The target is a PqqD family protein from an Acidobacteriota bacterium, possibly a single domain of it. Its site combines a helical surface with a neighboring strand.

Target sequence: MLADFTTKEMHSMTNQPSDFSFTVNPEAAVSIHDDGIVILHIDNGSFYTSNCTGARIWRGVERHLPLEAIVEEISCAYKIALTTAREDIVSFLAELERHKLVRREAAL

Starting nanobody, numbered sequentially rather than by an antibody scheme: QVQLVESGGALVQPGGSLRLSCAASGFTSDSPYRRWYRQAPGKEREWVAGMGIGLGIASYEDSVKGRFTISRDDARNTVYLQMNSLKPEDTAVYYCNVGRDSDYWGQGTQVTVSS

Backbone model:
């Protein structure tokens, strides 16, 4: 247990839930339905679709909620462990970022 | 150690259907996100669909919306891709992918849609 400082560089402002948030890309247009969400990227005309769970996460981003607030809300609503919910939500948002539908921002 | 085995690829006629399977072993996921990619000859590998296993998040790229459905069987640690209304442009090697920081890929399964 002597290697507690074999830590990576202390980049505490990145990849930590409290160090960033996501915002909706202005070029994203959405249609939210009872059974899911359709997100159109206005510039390239492509569609990205997800189910009700994805829609709920998107609404959290639209409301400017911090990532951890979204994680807590979803974890409670779906009765899923916080760590499980965080991994799924971060992965989903990372996919949206790859498709230019959200942007990763430094902490508010 | 995670291992991924894709199966279900075949030669089918246009308009046909296939179900691909991606079985994961050697790792009990604490929510590894599962993805299907495909690579057509001479093209780059492209994302097709994704699923957050814990929450059941399902997402699709535009060209397969309404034709492909991603699903899971948690008991078998398996993810499926049901492919309907297949078109020649769906011809590709389909890959299953798992991981956030250390990507794990299967060997792929060939889907050929041809008359």
């Amino acid at each position: 247990m002597l290697a507690d400082f074999t830590t990576k560089e202390m980049h505490s402002m990145t990849n930590q839930p409290s160090d960033f948030s996501f915002t909706v890309n202005p070029e994203a247009a959405v249609s939210i339905h009872d059974d899911g969400i359709v997100i159109l990227h206005i510039d390239n005309g492509s569609f990205y679709t997800s189910n009700c769970t994805g829609a709920r996460i998107w609404r959290g981003v639209e409301r400017h909620l911090p990532l951890e607030a979204i994680v807590e809300e979803i974890s409670c609503a779906y009765k899923i462990a916080l760590t499980t919910a965080r991994e799924d939500i971060v992965s989903f948002l990372a996919e949206l970022e790859r498709h230019k539908l959200v942007r990763r921002e430094a902490a508010l | 150690q995670v291992q991924l085995v894709e199966s279900g690829g075949a030669l089918v006629q246009p308009g046909g259907s296939l179900r691909l399977s991606c079985a994961a072993s050697g790792f009990t996921s604490d929510s590894p996100y599962r993805r299907w990619y495909r690579q057509a000859p001479g093209k780059e590998r492209e994302w097709v669909a994704g699923m957050g296993i814990g929450l059941g998040i399902a997402s699709y790229e535009d060209s397969v919306k309404g034709r492909f459905t991603i699903s899971r069987d948690d008991a078998r640690n398996t993810v499926y891709l049901q492919m309907n209304s297949l078109k020649p442009e769906d011809t590709a090697v389909y890959y299953c992918n798992v991981g956030r920081d250390s990507d794990y890929w299967g060997q792929g399964t060939q889907v050929t849609v041809s008359s």

Every structure here is computed, and every statement about binding rests on a predicted interface, not a measurement.

Initially, the binder's CDR2 loop and adjoining framework run along target residues Phe47 to Asn51 and reach the helix bearing Asp88. CDR1 meets that helix around Ser91 and Glu95, and CDR3 meets it at Glu87. Each step mutates the parent, the best design so far.

## Step 1: position 56

Q: Does arginine in place of the binder's Gly56 improve predicted recognition of the target?

A: No, it worsens sharply. The backbone of this CDR2 glycine hydrogen-bonds to target Asn51, whereas the variant has no dependable pose. The loop may need glycine's flexibility.

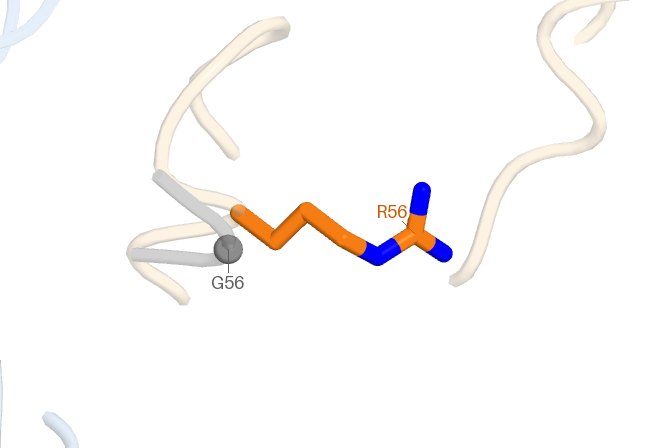
Arginine in place of Gly56, with old side chains gray, new ones orange and target residues blue, though none is near enough to draw here. Dashes in these pictures mark polar contacts in a single prediction; some don't hold up in repeat predictions, and the text doesn't count them.

## Step 2: position 54

Q: Is leucine in place of the binder's Gly54 harmful or helpful to the modelled complex?

A: Very harmful. Gly54, in CDR2, makes a backbone hydrogen bond to target Asp88. With leucine, no convincing complex emerges, perhaps because the loop lies too close to the helix for a side chain.

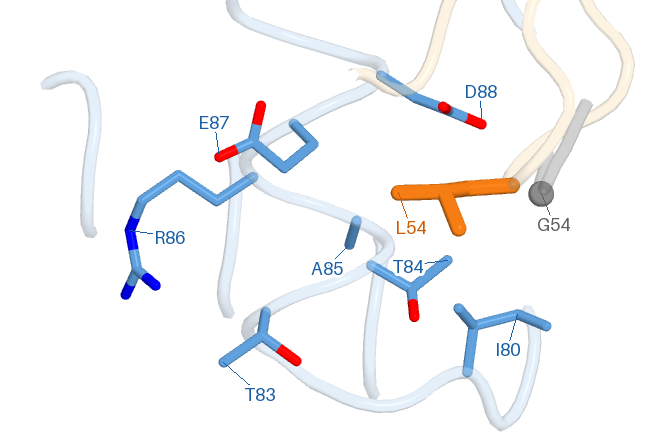
Leucine in place of Gly54, overlaid on the parent's pose near target Thr84, Glu87 and Asp88.

## Step 3: position 56

Q: What's the predicted binding verdict on glutamate in place of the binder's Gly56?

A: Unfavorable: much weaker binding. No reliable pose remains to show the bond to target Asn51. Both charges fare badly here, suggesting a problem of space or backbone shape.

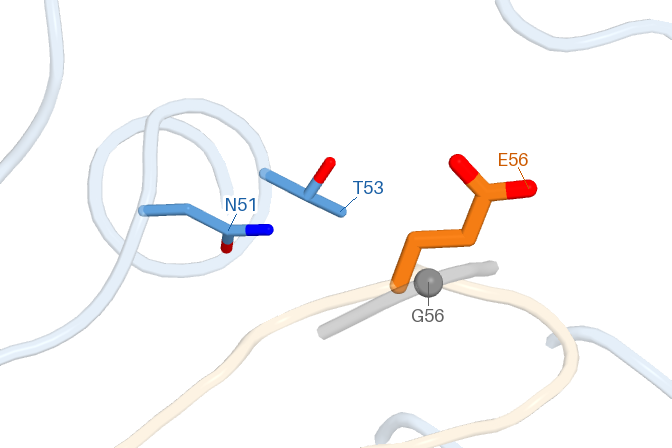
Glutamate in place of Gly56, overlaid on the parent's pose near target Asn51 and Thr53.

## Step 4: position 57

Q: Does tryptophan in place of the binder's Ile57 improve predicted recognition?

A: Yes, recognition improves. This CDR2 isoleucine rests against target Thr53, Asp88, Phe92 and the target's own Ile57. Tryptophan trades that last contact for Ser91 and hydrogen-bonds to Asp88's backbone, while binder Tyr33 loses touch with Phe92. A broad ring with a hydrogen-bond donor seems to suit this partly polar surface. The variant becomes the parent.

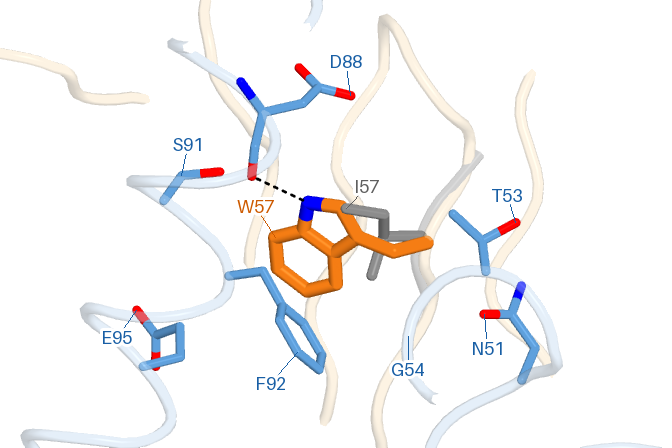
Tryptophan in place of Ile57, among target Thr53, Asp88, Ser91 and Phe92.

## Step 5: position 53

Q: Is tyrosine in place of the binder's Ile53 harmful or helpful to the modelled complex?

A: Harmful. In CDR2, isoleucine only grazes target Asp88, while tyrosine bonds to it through the backbone. Binder Leu55 and Ser59 also gain packing against target Thr53 and Ser50, respectively. These gains leave the decline unexplained.

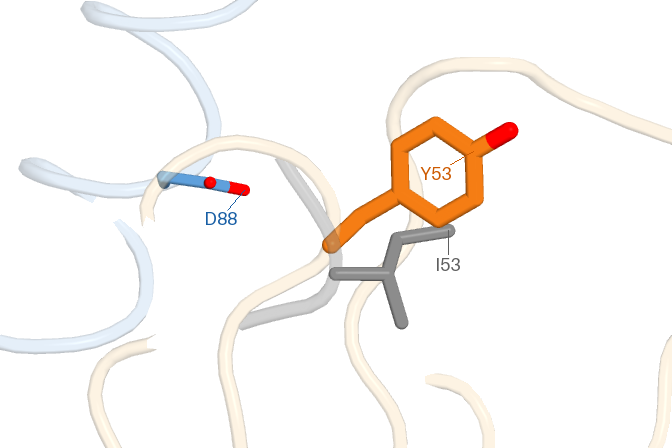
Tyrosine in place of Ile53, beside target Asp88.

## Step 6: position 58

Q: What's the predicted binding verdict on tyrosine in place of the binder's Ala58?

A: Unfavorable: far weaker binding. Ala58, in CDR2, hydrogen-bonds through its backbone to target Ser50 and Asn51, including a backbone-to-backbone link with Asn51. Tyrosine yields no trustworthy pose, probably because its ring crowds this close pairing.

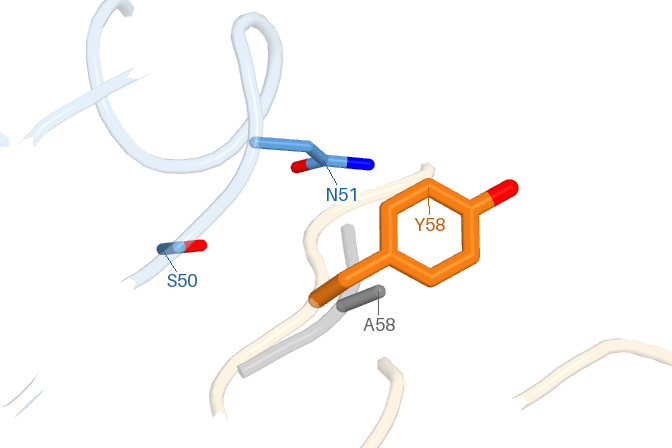
Tyrosine in place of Ala58, overlaid on the parent's pose beside target Ser50 and Asn51.

## Step 7: position 55

Q: Does phenylalanine in place of the binder's Leu55 improve predicted recognition?

A: No, it worsens greatly. This CDR2 leucine nestles among target Ile74, Tyr78, Ile80, Ala85, Asp88 and Ile89, its backbone bonding to Asp88. Phenylalanine is also hydrophobic but gives no credible complex, so the pocket may be too snug for a rigid ring.

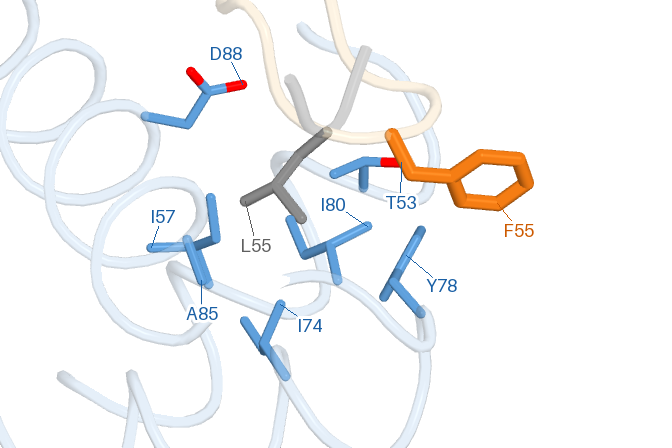
Phenylalanine in place of Leu55, overlaid on the parent's pose among target Ile74, Tyr78, Ile80 and Ala85.

## Step 8: position 32

Q: Is tyrosine in place of the binder's Pro32 harmful or helpful to the modelled complex?

A: Harmful. This CDR1 proline brushes target Glu87, Asp88 and Ser91, while tyrosine holds no lasting contact. Binder Ile53 gains a backbone bond to Asp88 and binder Ser59 packs against target Ser50, but proline's compact rigidity may matter more.

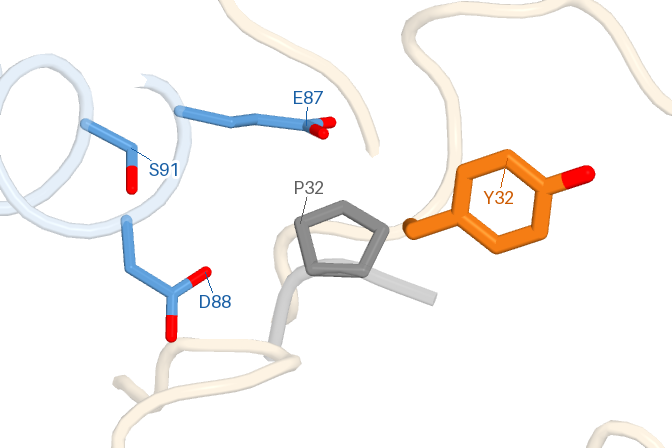
Tyrosine in place of Pro32, near target Glu87, Asp88 and Ser91.

## Step 9: position 52

Q: What's the predicted binding verdict on tyrosine in place of the binder's Gly52?

A: Unfavorable: much weaker binding. Gly52 hardly reaches target Asp88, yet replacing it leaves no dependable pose. Its role may be to let CDR2 adopt the right shape.

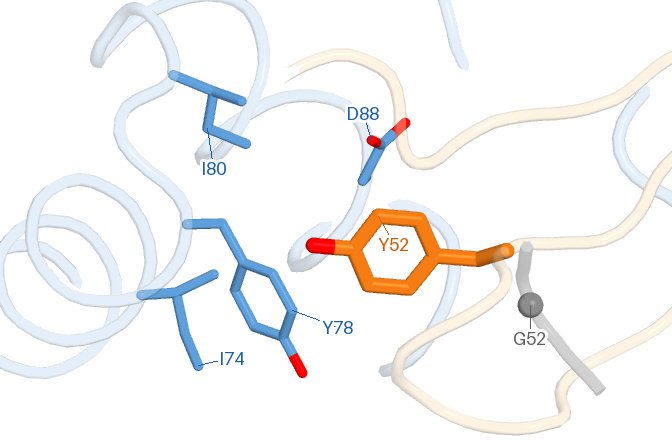
Tyrosine in place of Gly52, with target Ile74, Tyr78, Ile80 and Asp88.

## Step 10: position 57

Q: Does leucine in place of the binder's Trp57 improve predicted recognition?

A: No, it falls steeply, and the pose becomes uncertain. Leucine can neither match the ring's spread over target Thr53, Asp88, Ser91 and Phe92 nor supply its hydrogen bond. Isoleucine does support a pose in the starting design, however, so shape probably matters too.

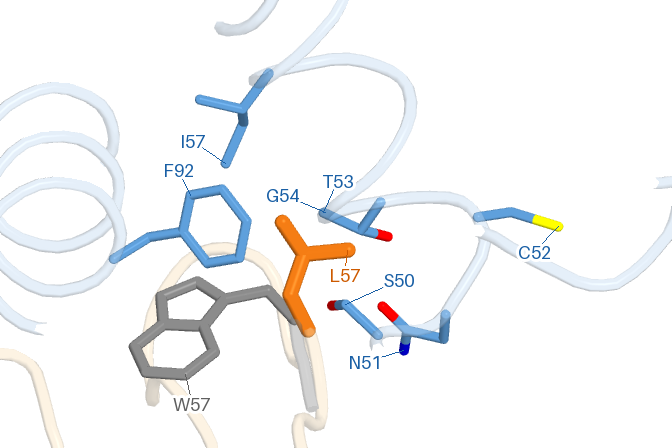
Leucine in place of Trp57, overlaid on the parent's pose near target Thr53, Ile57 and Phe92.

## Step 11: position 33

Q: Is glutamate in place of the binder's Tyr33 harmful or helpful to the modelled complex?

A: Very harmful. The CDR1 tyrosine leans on target Ser91, while the glutamate variant cannot be placed reliably. Target Glu87, Asp88 and Glu95 may repel the added negative charge.

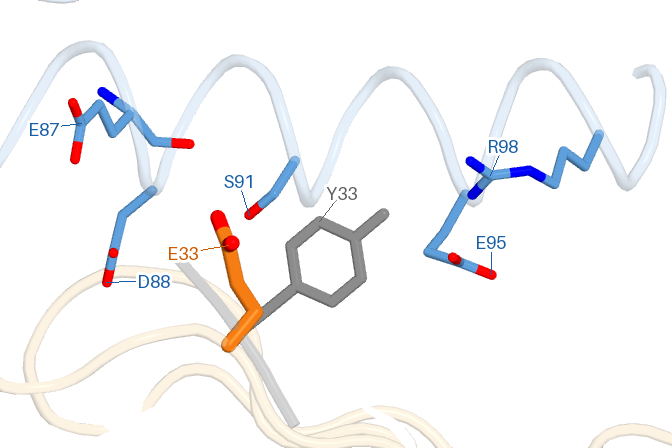
Glutamate in place of Tyr33, overlaid on the parent's pose near target Glu87, Asp88, Ser91 and Glu95.

## Step 12: position 57

Q: What's the predicted binding verdict on lysine in place of the binder's Trp57?

A: Unfavorable: far weaker binding, with no convincing pose. A slender, charged chain is presumably a poor substitute for a ring covering target Thr53 and Phe92, even with acidic Asp88 nearby.

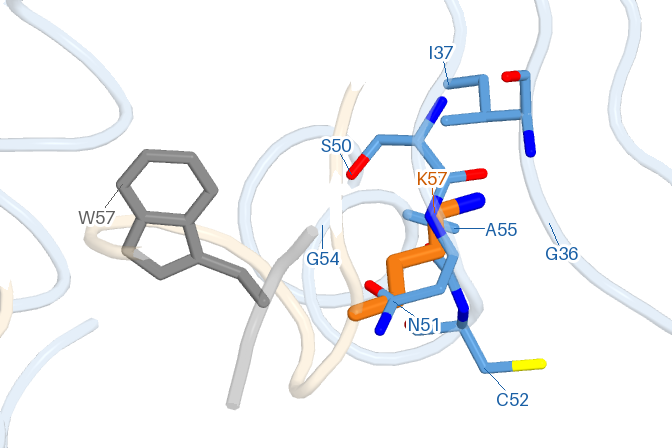
Lysine in place of Trp57, overlaid on the parent's pose near target Ser50, Asn51 and Gly54.

## Step 13: position 58

Q: Does leucine in place of the binder's Ala58 improve predicted recognition?

A: No, it worsens sharply. Alanine's backbone bonds to target Ser50 and Asn51 give way to an uncertain pose. Even a non-aromatic side chain appears too bulky here.

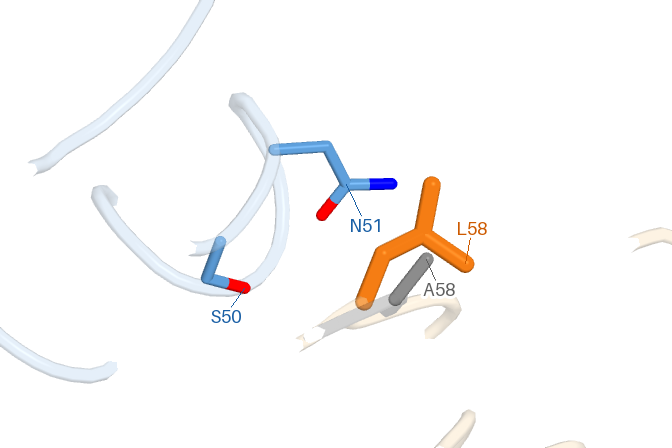
Leucine in place of Ala58, overlaid on the parent's pose beside target Ser50 and Asn51.

## Step 14: position 58

Q: Is histidine in place of the binder's Ala58 harmful or helpful to the modelled complex?

A: Very harmful. Histidine could in principle hydrogen-bond to target Ser50 or Asn51, as alanine's backbone does, but no reliable complex forms. Polarity does not seem to offset bulk.

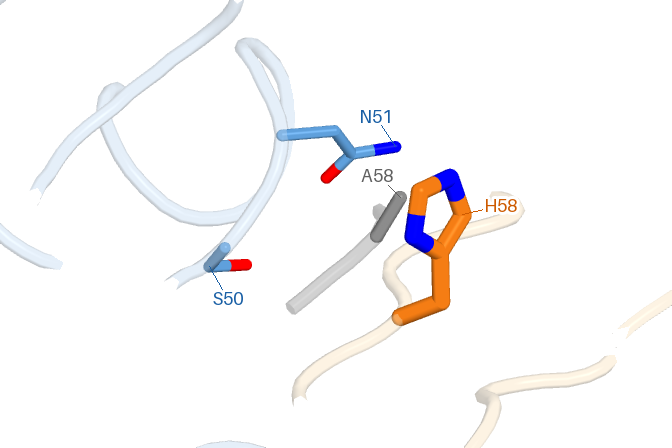
Histidine in place of Ala58, beside target Ser50 and Asn51.

## Step 15: position 58

Q: What's the predicted binding verdict on serine in place of the binder's Ala58?

A: Unfavorable: weaker binding, though less so than with the larger residues. Serine keeps alanine's backbone bonds to target Ser50 and Asn51, so the contacts do not explain the loss.

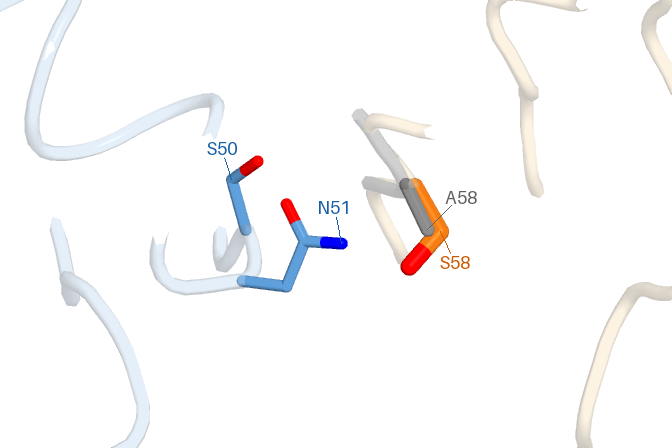
Serine in place of Ala58, beside target Ser50 and Asn51.

## Step 16: position 33

Q: Does leucine in place of the binder's Tyr33 improve predicted recognition?

A: Yes, recognition improves. Tyrosine lies against target Ser91, whereas leucine packs against target Glu95, and binder Trp57 gains a hydrogen bond to Ser91. A smaller, uncharged neighbor may let the tryptophan settle better. This variant becomes the parent, carrying Leu33 and Trp57.

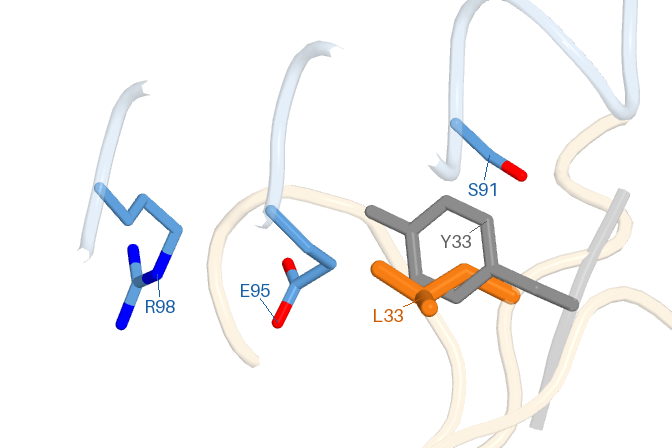
Leucine in place of Tyr33, near target Ser91, Glu95 and Arg98.

## Step 17: position 54

Q: In this new parent, is leucine in place of Gly54 harmful or helpful to the modelled complex?

A: Very harmful, as before. Glycine's backbone bonds to target Asp88, while leucine again leaves no credible pose. The apparent lack of room persists in this background.

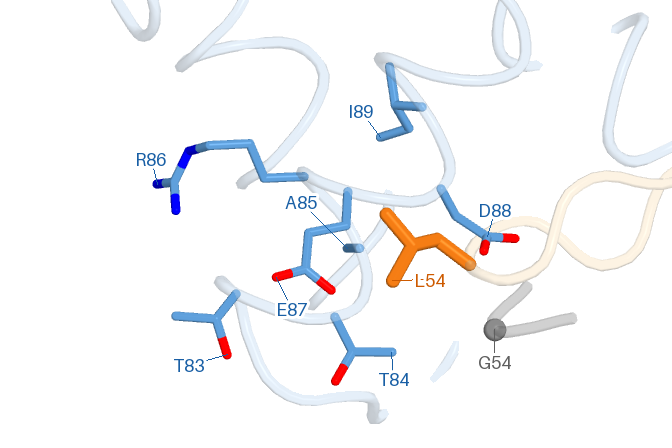
Leucine in place of Gly54, overlaid on the parent's pose near target Thr84, Ala85 and Asp88.

## Step 18: position 58

Q: What's the predicted binding verdict on asparagine in place of the binder's Ala58?

A: Unfavorable: much weaker binding. Asparagine keeps backbone bonds to target Ser50 and Asn51, packs against Asn51 and bonds to its backbone, but the backbone-to-backbone link disappears. Binder Trp57 and Ser59 also lose their hydrogen bonds to target Ser91 and Ser50, respectively. The larger side chain seems to disturb the pairing.

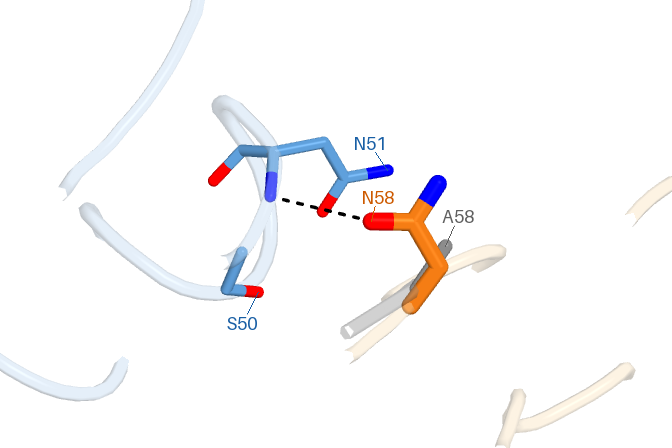
Asparagine in place of Ala58, beside target Ser50 and Asn51.

## Step 19: position 100

Q: Does aspartate in place of the binder's Arg100 improve predicted recognition?

A: No; recognition is essentially unaffected, and the parent stays. This CDR3 arginine forms a salt bridge with target Glu87 in the starting design but has no persistent contact in the parent. Aspartate has none either, which probably explains why reversing the charge matters so little.

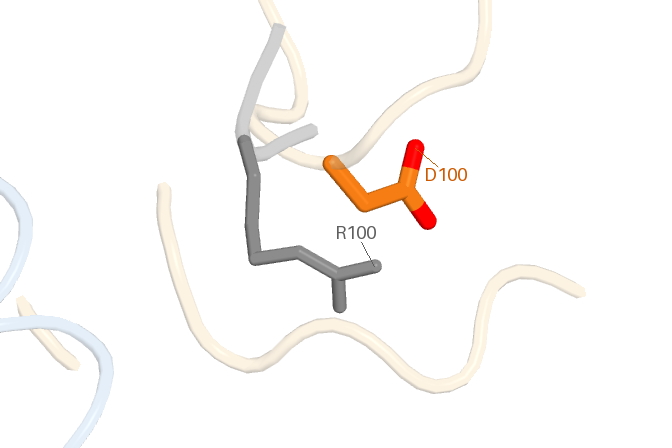
Aspartate in place of Arg100, with no target residue near enough to draw.

## What the target wants

The best design has tryptophan in place of Ile57 and leucine in place of Tyr33. It is predicted to bind far better than the start, with moderate confidence in its modelled interface.

Final sequence: QVQLVESGGALVQPGGSLRLSCAASGFTSDSPLRRWYRQAPGKEREWVAGMGIGLGWASYEDSVKGRFTISRDDARNTVYLQMNSLKPEDTAVYYCNVGRDSDYWGQGTQVTVSS

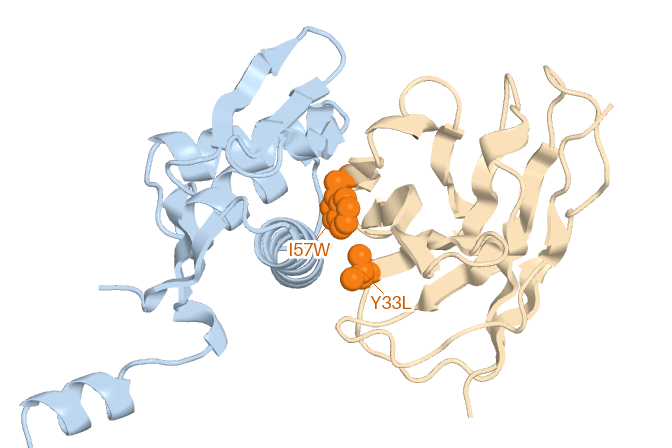
The final complex, with the target pale blue, the binder pale orange and the changed side chains as orange spheres.

The predictions favor an interface centered on CDR2. Binder Leu55 fills the hydrophobic pocket around target Ile74, Tyr78 and Ile80, while Trp57 covers target Thr53 and Phe92 and bonds to Asp88 and Ser91. Glycines at binder positions 52, 54 and 56, isoleucine at 53 and alanine at 58 outperform every replacement tried. In CDR1, the preference is for proline at 32 and an uncharged leucine at 33.

Other binder contacts go untested: Arg35 forms a salt bridge with target Glu95, Ser59 and Tyr60 hydrogen-bond along the target's strand, and framework residues Trp47, Asp62 and Lys65 add packing.

The models argue against replacing those glycines, enlarging Ala58, or introducing phenylalanine at 55, leucine or lysine at 57, or glutamate at 33. They favor a close backbone fit, with bulk only where the target has room for it.